Designing a minibinder against oxidation resistance protein 1

How does a small protein grip a surface made largely of β-strands? It must find hydrogen-bond partners for the backbone, cover oily side chains and accommodate the charged ones among them. That is the problem posed by this site on oxidation resistance protein 1.

Target sequence: FSLCRHVCRIATLHESFSSQVFGALTSCSLHVSDHFYGTGESLLFRFTPRFQCFNWTGDNLYFIKGNNESLAIGAGDGKFGLWLDGDLYQGRTQSCSTYSNEPLAPREDFVVKTLECWAFI

Starting binder: MRRLAANGARFVLILVFDGDVDEELYELISRIVINRIARIIAEKGYEIESFRFEFDDGRARRVRRLVVRRRR

Predicted starting complex, target first:
């Protein structure tokens, strides 16, 4: 009953969007680094086709890598779970071994219309 | 990526929208995110600092929105 209505609500939300919503939760501040950093207290998520979170698999430690040219969250075998360019305008999403995620968007490459960052301090 | 730096954050939530989102849908998405992804974080009394980047015709327009939660 409640679960069925909840599922219908999420499906309605998906059908109401002209766009996709997805992203990541990281376990630390974002900063410029030559190396991967962060912890497994992190995840990727998407709202389409349904709301899903992809948790750390324990298979590697490739959580966050960021510099002036890009930000990557999740990695493995030359693929990134969530990748954003230096201007935060273009991005890419693929399955990666850090989270065993499905691509977070319908297409591997996407263009950002709005990006929000919430820092919990 | 320097524009996303937030010194001292225990958690950072990144939301990507690849299309237009009206105010009603944004409020619903934010409620779902808070309840499902960040509710435990909020329950610990963190202060929240937020940033928003909106793109129009390939040009970025930064909108800073500060949302403050009191520590319990």
């Amino acid at each position: 009953f409640s679960l069925c209505r909840h599922v219908c609500r999420i499906a309605t939300l998906h059908e109401s969007f002209s766009s996709q919503v997805f992203g990541a939760l990281t376990s630390c501040s974002l900063h410029v680094s030559d190396h991967f950093y962060g912890t497994g207290e992190s995840l990727l998520f998407r709202f389409t086709p349904r709301f899903q979170c992809f948790n750390w698999t324990g298979d590697n430690l490739y959580f966050i890598k960021g510099n002036n040219e890009s930000l990557a969250i999740g990695a493995g075998d030359g693929k990134f779970g969530l990748w954003l360019d230096g201007d935060l305008y273009q991005g890419r999403t693929q399955s990666c071994s850090t989270y065993s995620n499905e691509p977070l968007a319908p297409r591997e490459d996407f263009v950002v219309k709005t990006l929000e960052c919430w820092a919990f301090i | 990526m320097r524009r996303l730096a937030a010194n001292g954050a225990r958690f950072v939530l990144i939301l990507v929208f690849d299309g237009d989102v009206d105010e009603e849908l944004y409020e619903l998405i934010s409620r779902i995110v808070i309840n499902r992804i960040a509710r435990i974080i909020a329950e610990k009394g963190y202060e929240i600092e937020s940033f928003r980047f909106e793109f129009d015709d390939g040009r970025a327009r930064r909108v800073r929105r500060l949302v403050v939660r009191r520590r319990r």

The binder has 72 residues, and its first two strands pair with target strands while a helix lies across neighbouring side chains. Every structure and every shift in binding here comes from a computer model, not a measurement. Changes are always in the binder, and each variant is built on and compared with the working design, the best so far.

1. In which direction do L15F and I37A push binding? Prediction: downward. On the binder's first strand, Phe15 keeps leucine's contacts with target Phe45, Glu116 and Trp118. In the helix, Ala37 no longer reaches target Leu25 and Phe45. That lost hydrophobic cover is a plausible cost, though the changes are not tested separately.

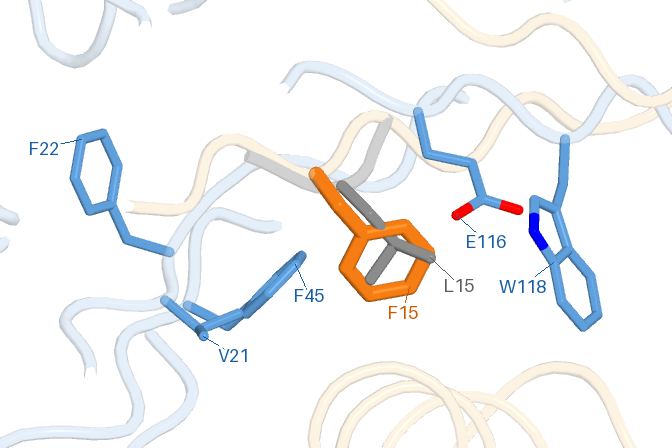
L15F near target Phe45, Glu116 and Trp118, with the old side chain gray, the new one orange and target residues blue. Dashes in these pictures mark polar contacts in a single prediction; some don't hold up in repeat predictions, and the text doesn't count them.

2. Are A9L and I14R favourable or unfavourable for binding? Prediction: strongly unfavourable. The variant has no reliable placement, so only the old contacts can guide us. Binder Ala9 sits in a loop against target Ser29 and Ala119, and Ile14, on the first strand, touches target Leu115. Crowding the loop or burying a charge beside leucine could each be responsible.

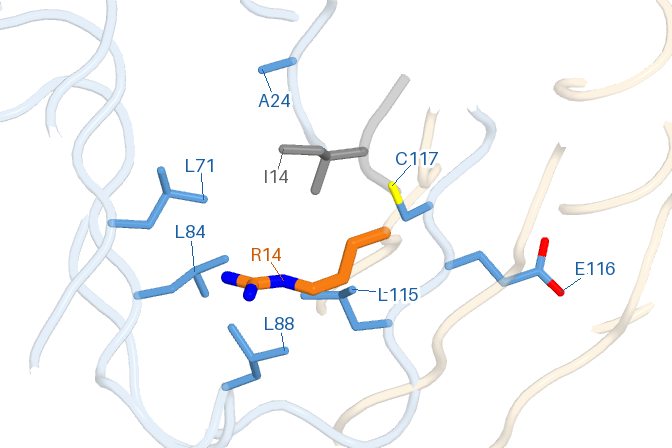
I14R, laid onto the earlier pose, near target Ala24, Leu115 and Cys117.

3. Do R2Y, L4Y and A9L strengthen or weaken binding? Prediction: they weaken it greatly. The binder shifts. In its opening loop, Tyr2 loses arginine's hydrogen bond to target Asn68, and Tyr4 leaves target Leu30, Leu88 and Cys117 for Ile121. Leu9 touches more of the target but gives up hydrogen bonding to Ser29. Perhaps this loop cannot seat the extra bulk.

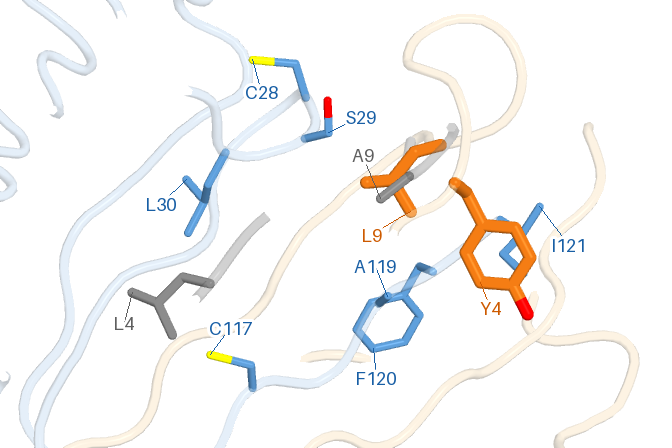
A9L and L4Y near target Ser29, Leu30, Ala119 and Ile121.

4. Which way do R3V and R36A move binding? Prediction: nowhere; it stays about level. Loop position 3 only grazes target Leu88 with either side chain. In the helix, Ala36 gives up arginine's contact with target Phe51 and merely brushes target Leu3. Neither arginine appears essential.

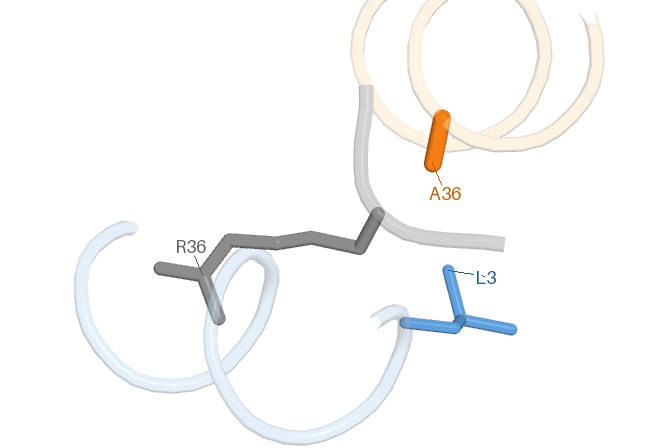
R36A near target Leu3, with the old binder laid onto the new pose.

5. Is the combination A6G, I34A and R36Q favourable or unfavourable? Prediction: unfavourable. Binder Gly6 loses the loop's backbone hydrogen bond to target Ser29, and Ala34 loses the helix's contact with target Trp118. Gln36 trades target Phe51 for Leu3 and a hydrogen bond to His6. A looser loop and a less covered tryptophan may outweigh that new bond.

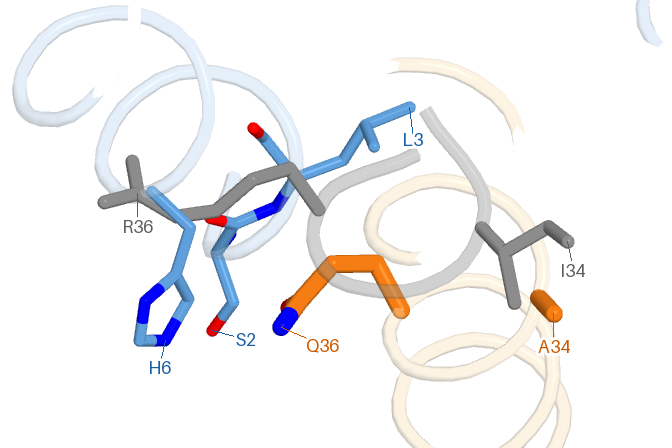
R36Q and I34A, with the old binder laid onto the new pose and target Ser2, Leu3 and His6 drawn.

6. Do F11W, V16E and R52D tighten or loosen binding? Prediction: they loosen it drastically. No dependable pose emerges. Among the original strand residues, Phe11 meets target Leu25, Ser27 and Phe120, Val16 meets target Phe22, Phe110 and Val112, and Arg52 forms a salt bridge with target Glu116. The variant would enlarge the first, put charge in a greasy patch and turn attraction into repulsion; any might contribute.

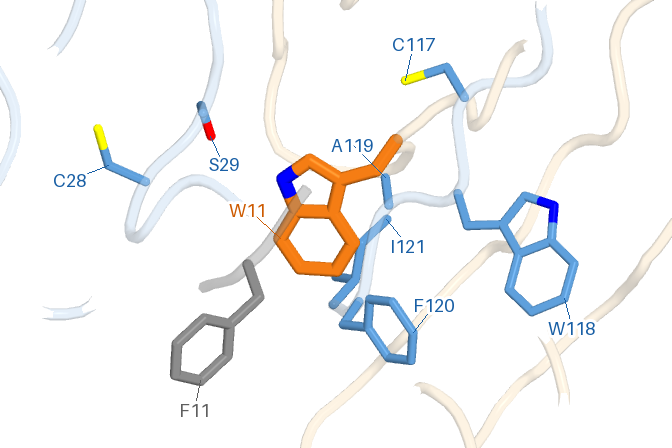
F11W, laid onto the earlier pose, near target Trp118, Ala119 and Phe120.

7. Where do A5I, D20E and I41K take binding? Prediction: it stays roughly put. In the binder's loops, Ile5 gains contact with target His31, while Glu20 loses a backbone hydrogen bond to target Ser19. In the helix, Lys41 gives up isoleucine's contacts with target Leu25 and Phe120. Either these positions are forgiving, or gains and losses cancel.

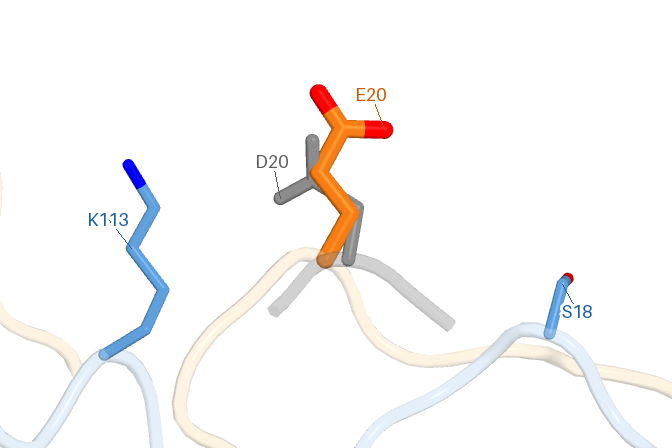
D20E near target Ser18 and Lys113.

8. Are A6N and F11M favourable or unfavourable? Prediction: unfavourable. Binder Asn6 moves its backbone hydrogen bond from target Ser29 to Leu30. Met11 keeps target Leu25 and Phe120 but loses Ser27, and neighbouring binder Arg10 loses its salt bridge with target Glu41. Poorer contact around the start of the first strand may explain the drop.

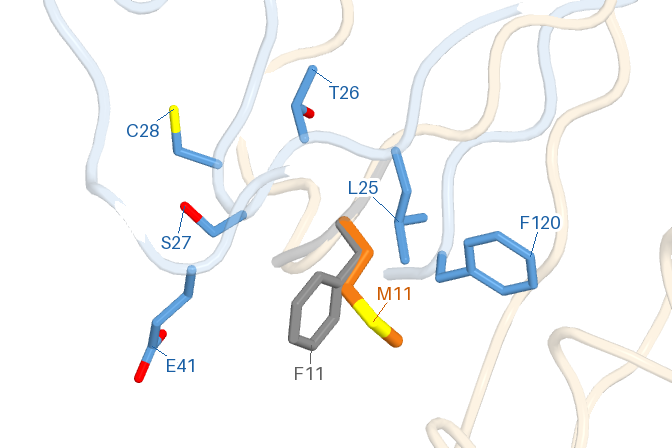
F11M near target Leu25, Ser27, Glu41 and Phe120.

9. Do F11R and E49I strengthen or weaken binding? Prediction: they strengthen it. Like phenylalanine, Arg11 lies against target Leu25 and Ser27, but it also hydrogen-bonds to the backbone of target Thr26 and Glu41. On the second strand, Ile49 keeps its pairing with target Ala119 and adds contact with Ile121. A long hydrogen-bond donor and a strand-favouring hydrophobe could both help. Both changes enter the working design.

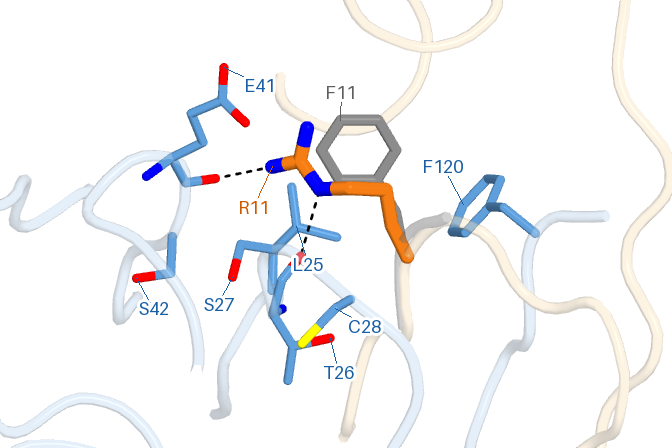
F11R near target Leu25, Thr26, Ser27 and Glu41.

10. In which direction do L15I and I48V push binding? Prediction: neither; it hardly moves. Binder Ile15 loses target Val21 but retains Phe45 and its backbone pairing with Glu116. On the second strand, Val48 still touches target Trp118 and Phe120. Both side chains stay hydrophobic, which may be enough. The working design is unchanged.

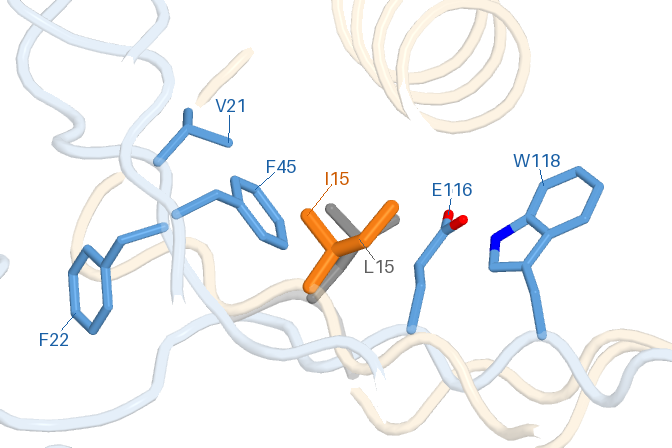
L15I near target Val21, Phe45 and Glu116.

11. Is the set R3Y, L15I and F17W favourable or unfavourable? Prediction: unfavourable. Binder Tyr3 settles against target Leu88. At the end of the first strand, Trp17 adds target Glu116 to phenylalanine's partners, Val21 and Thr114. Ile15, however, now loses both target Val21 and Phe45. Since L15I is tolerated in variant 10, the larger ring nearby may be disturbing its fit.

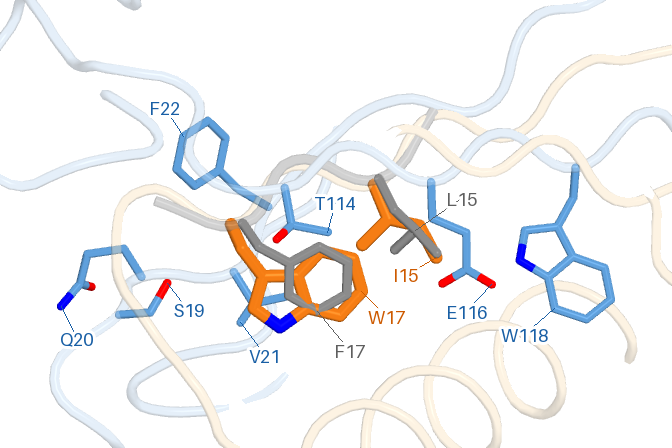
F17W and L15I near target Val21, Thr114 and Glu116.

12. Do I48T, S50N and G58V strengthen or weaken binding? Prediction: they weaken it sharply. Binder Thr48 still touches target Trp118 and Phe120, Asn50 adds a hydrogen bond to target Glu116, and loop residue Val58 loses only a glancing contact with target Tyr89. These contacts do not explain so large a fall. Threonine resembles the tolerated valine in shape, so its hydroxyl beside aromatic rings is one suspect.

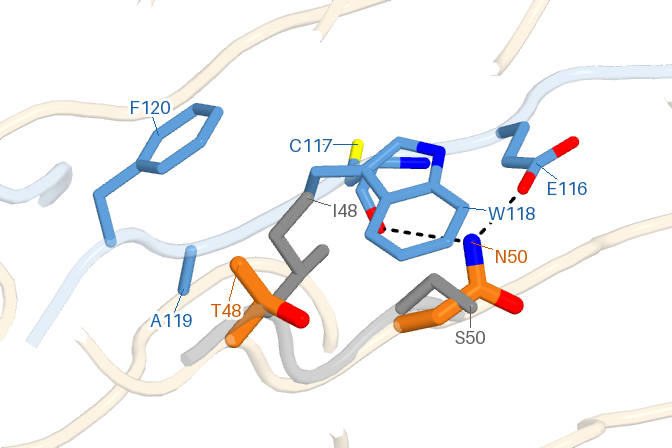
I48T and S50N near target Glu116, Trp118 and Phe120.

13. Which way do R11Y and F17Y send binding? Prediction: steeply downward. Binder Tyr11 touches target Ser27 and Phe120 but loses Leu25 and arginine's hydrogen bonds to the Thr26 and Glu41 backbone. Tyr17 keeps phenylalanine's contacts. The visible damage is at position 11, where a rigid ring probably cannot reach as arginine does, though the new hydroxyl at 17 may also cost something.

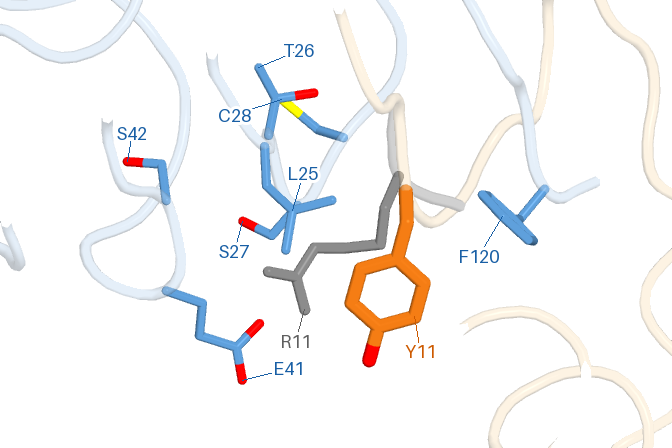
R11Y near target Thr26, Ser27, Glu41 and Phe120.

14. Are I14L, D18S and F55P favourable or unfavourable? Prediction: unfavourable. The pose shifts. Binder Leu14 exchanges target Leu115 for Leu30 and Cys117, and Ser18 keeps the loop's hydrogen bonds to target Gln20. On the second strand, Pro55 loses target Leu88, Tyr89 and Val112, along with backbone pairing to Lys113. Proline has no backbone NH to donate, making it the likeliest cause.

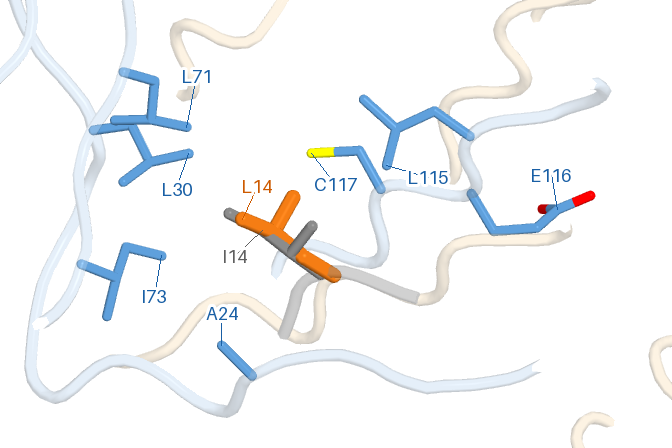
I14L near target Leu30, Leu115 and Cys117.

15. Do D18S, I49E and F53Y tighten or loosen binding? Prediction: they loosen it. Binder Ser18 again bonds to target Gln20 and touches Phe22 and Phe110. Glu49 still meets target Ile121, but now with a charged side chain. Tyr53 retains its strand pairing yet loses side-chain contact with target Leu88 and Leu115. Added polarity may suit this oily stretch poorly.

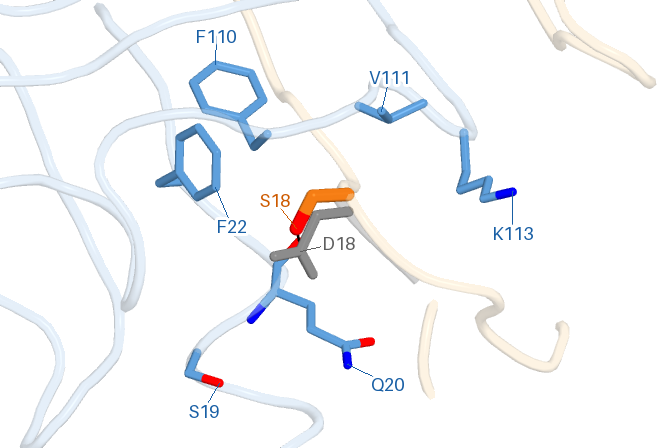
D18S near target Gln20, Phe22 and Phe110.

16. Where do R3Q, V16Q and I48T take binding? Prediction: far downward. The model finds no convincing placement. Binder Arg3 only skims target Asp87, whereas Val16 rests against target Phe22 and Phe110, and Ile48 against target Trp118 and Phe120. Polar residues at 16 and 48 also accompany the large losses in variants 6 and 12, suggesting that these aromatic patches prefer hydrocarbon partners.

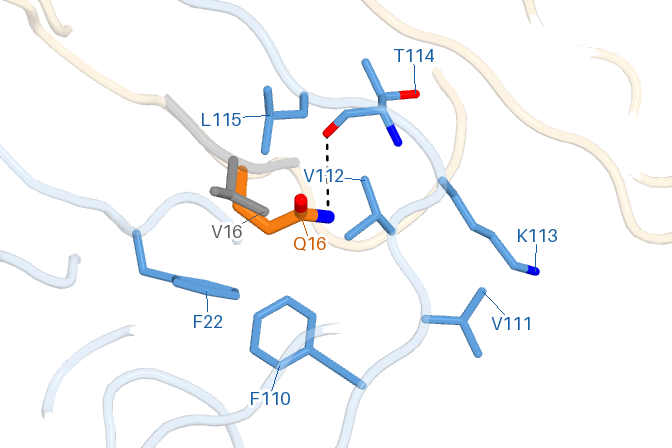
V16Q near target Phe22, Phe110 and Val112.

17. Is the combination I14L, F51V and D56E favourable or unfavourable? Prediction: favourable. Binder Leu14 keeps its pairing with target Ala24 and moves its side chain from target Leu115 to Cys117. On the second strand, Val51 keeps only its backbone bond to that cysteine, and Glu56 loses a faint contact with target Lys113. Leucine and valine may share the space better, but the contacts do not clearly explain the gain. All three changes join the working design.

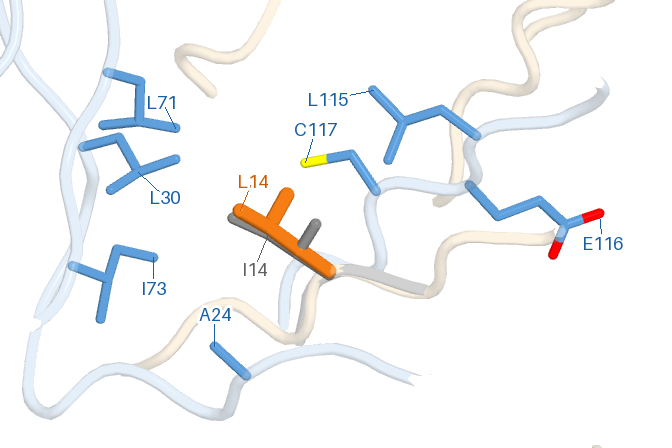
I14L near target Ala24, Leu115 and Cys117.

18. Do R36K and F55P strengthen or weaken binding? Prediction: they weaken it. Binder Lys36 keeps arginine's contact with target Phe51. This time Pro55 still touches target Leu88, Tyr89 and Val112, but the backbone bond to Lys113 is again missing. With variant 14, this suggests that side-chain contact cannot replace strand pairing here.

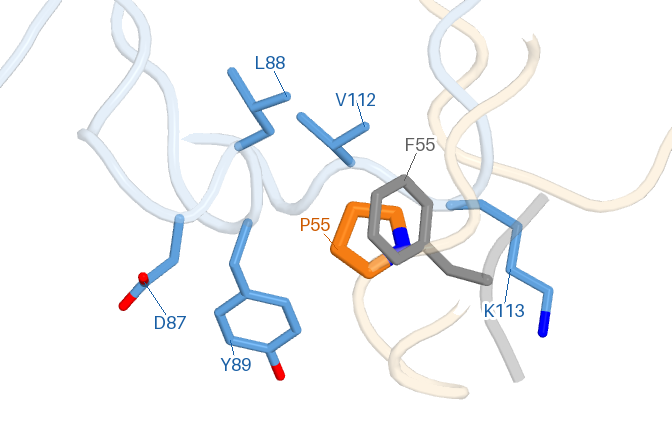
F55P near target Leu88, Tyr89, Val112 and Lys113, with the old binder laid onto the new pose.

19. In which direction do M1L, L15I and F17Y push binding? Prediction: downward. At the binder's tip, Leu1 keeps most of methionine's partners but loses target Leu30. Ile15 loses target Val21 and Phe45, while Tyr17 reaches target Glu116, which no longer hydrogen-bonds to binder Tyr26. As in variant 11, a larger ring at 17 may unsettle its neighbours.

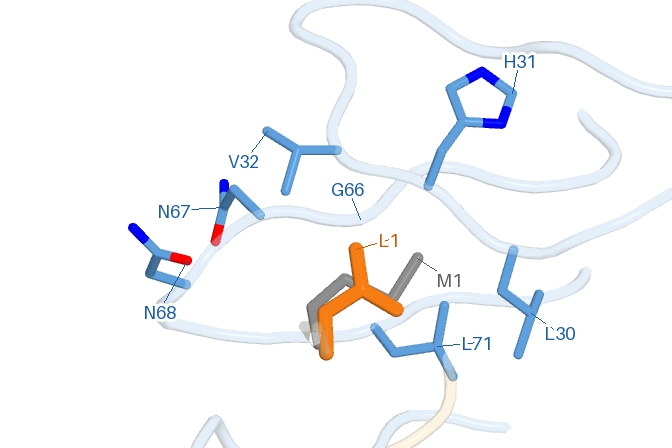
M1L near target Leu30, His31, Val32 and Leu71.

The best design overall is variant 17, which carries F11R, I14L, E49I, F51V and D56E. It is predicted to bind better than the start, with a confidently modelled interface.

Final binder: MRRLAANGARRVLLLVFDGDVDEELYELISRIVINRIARIIAEKGYEIISVRFEFEDGRARRVRRLVVRRRR

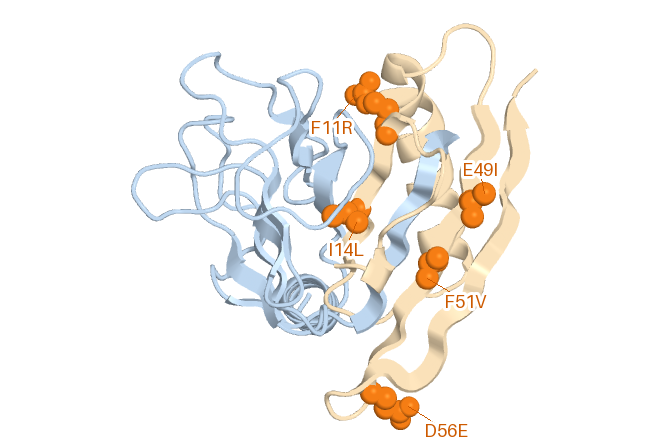
The final complex, with the target pale blue, the binder pale orange and side chains that differ from the start as orange spheres.

What, then, does this target want? The predictions favour unbroken backbone pairing along binder positions 10 to 18 and 47 to 55, with mostly hydrophobic side chains facing the target. They favour Val16 against target Phe22 and Phe110, isoleucine or valine at 48 against target Trp118 and Phe120, and phenylalanine at 17, 53 and 55. Leu14 with Val51, Ile49, and the helix's Ile34 and Ile37 also belong to the preferred arrangement. Charge fits where it has partners: Arg11 at the backbone of target Thr26 and Glu41, and Arg52 at target Glu116.

The predictions disfavour proline at 55, polar residues at 16 and 48, arginine at 14, leucine at 9, larger rings at 17 and short side chains at 34 and 37. Because every variant combines changes, each of these preferences remains an inference.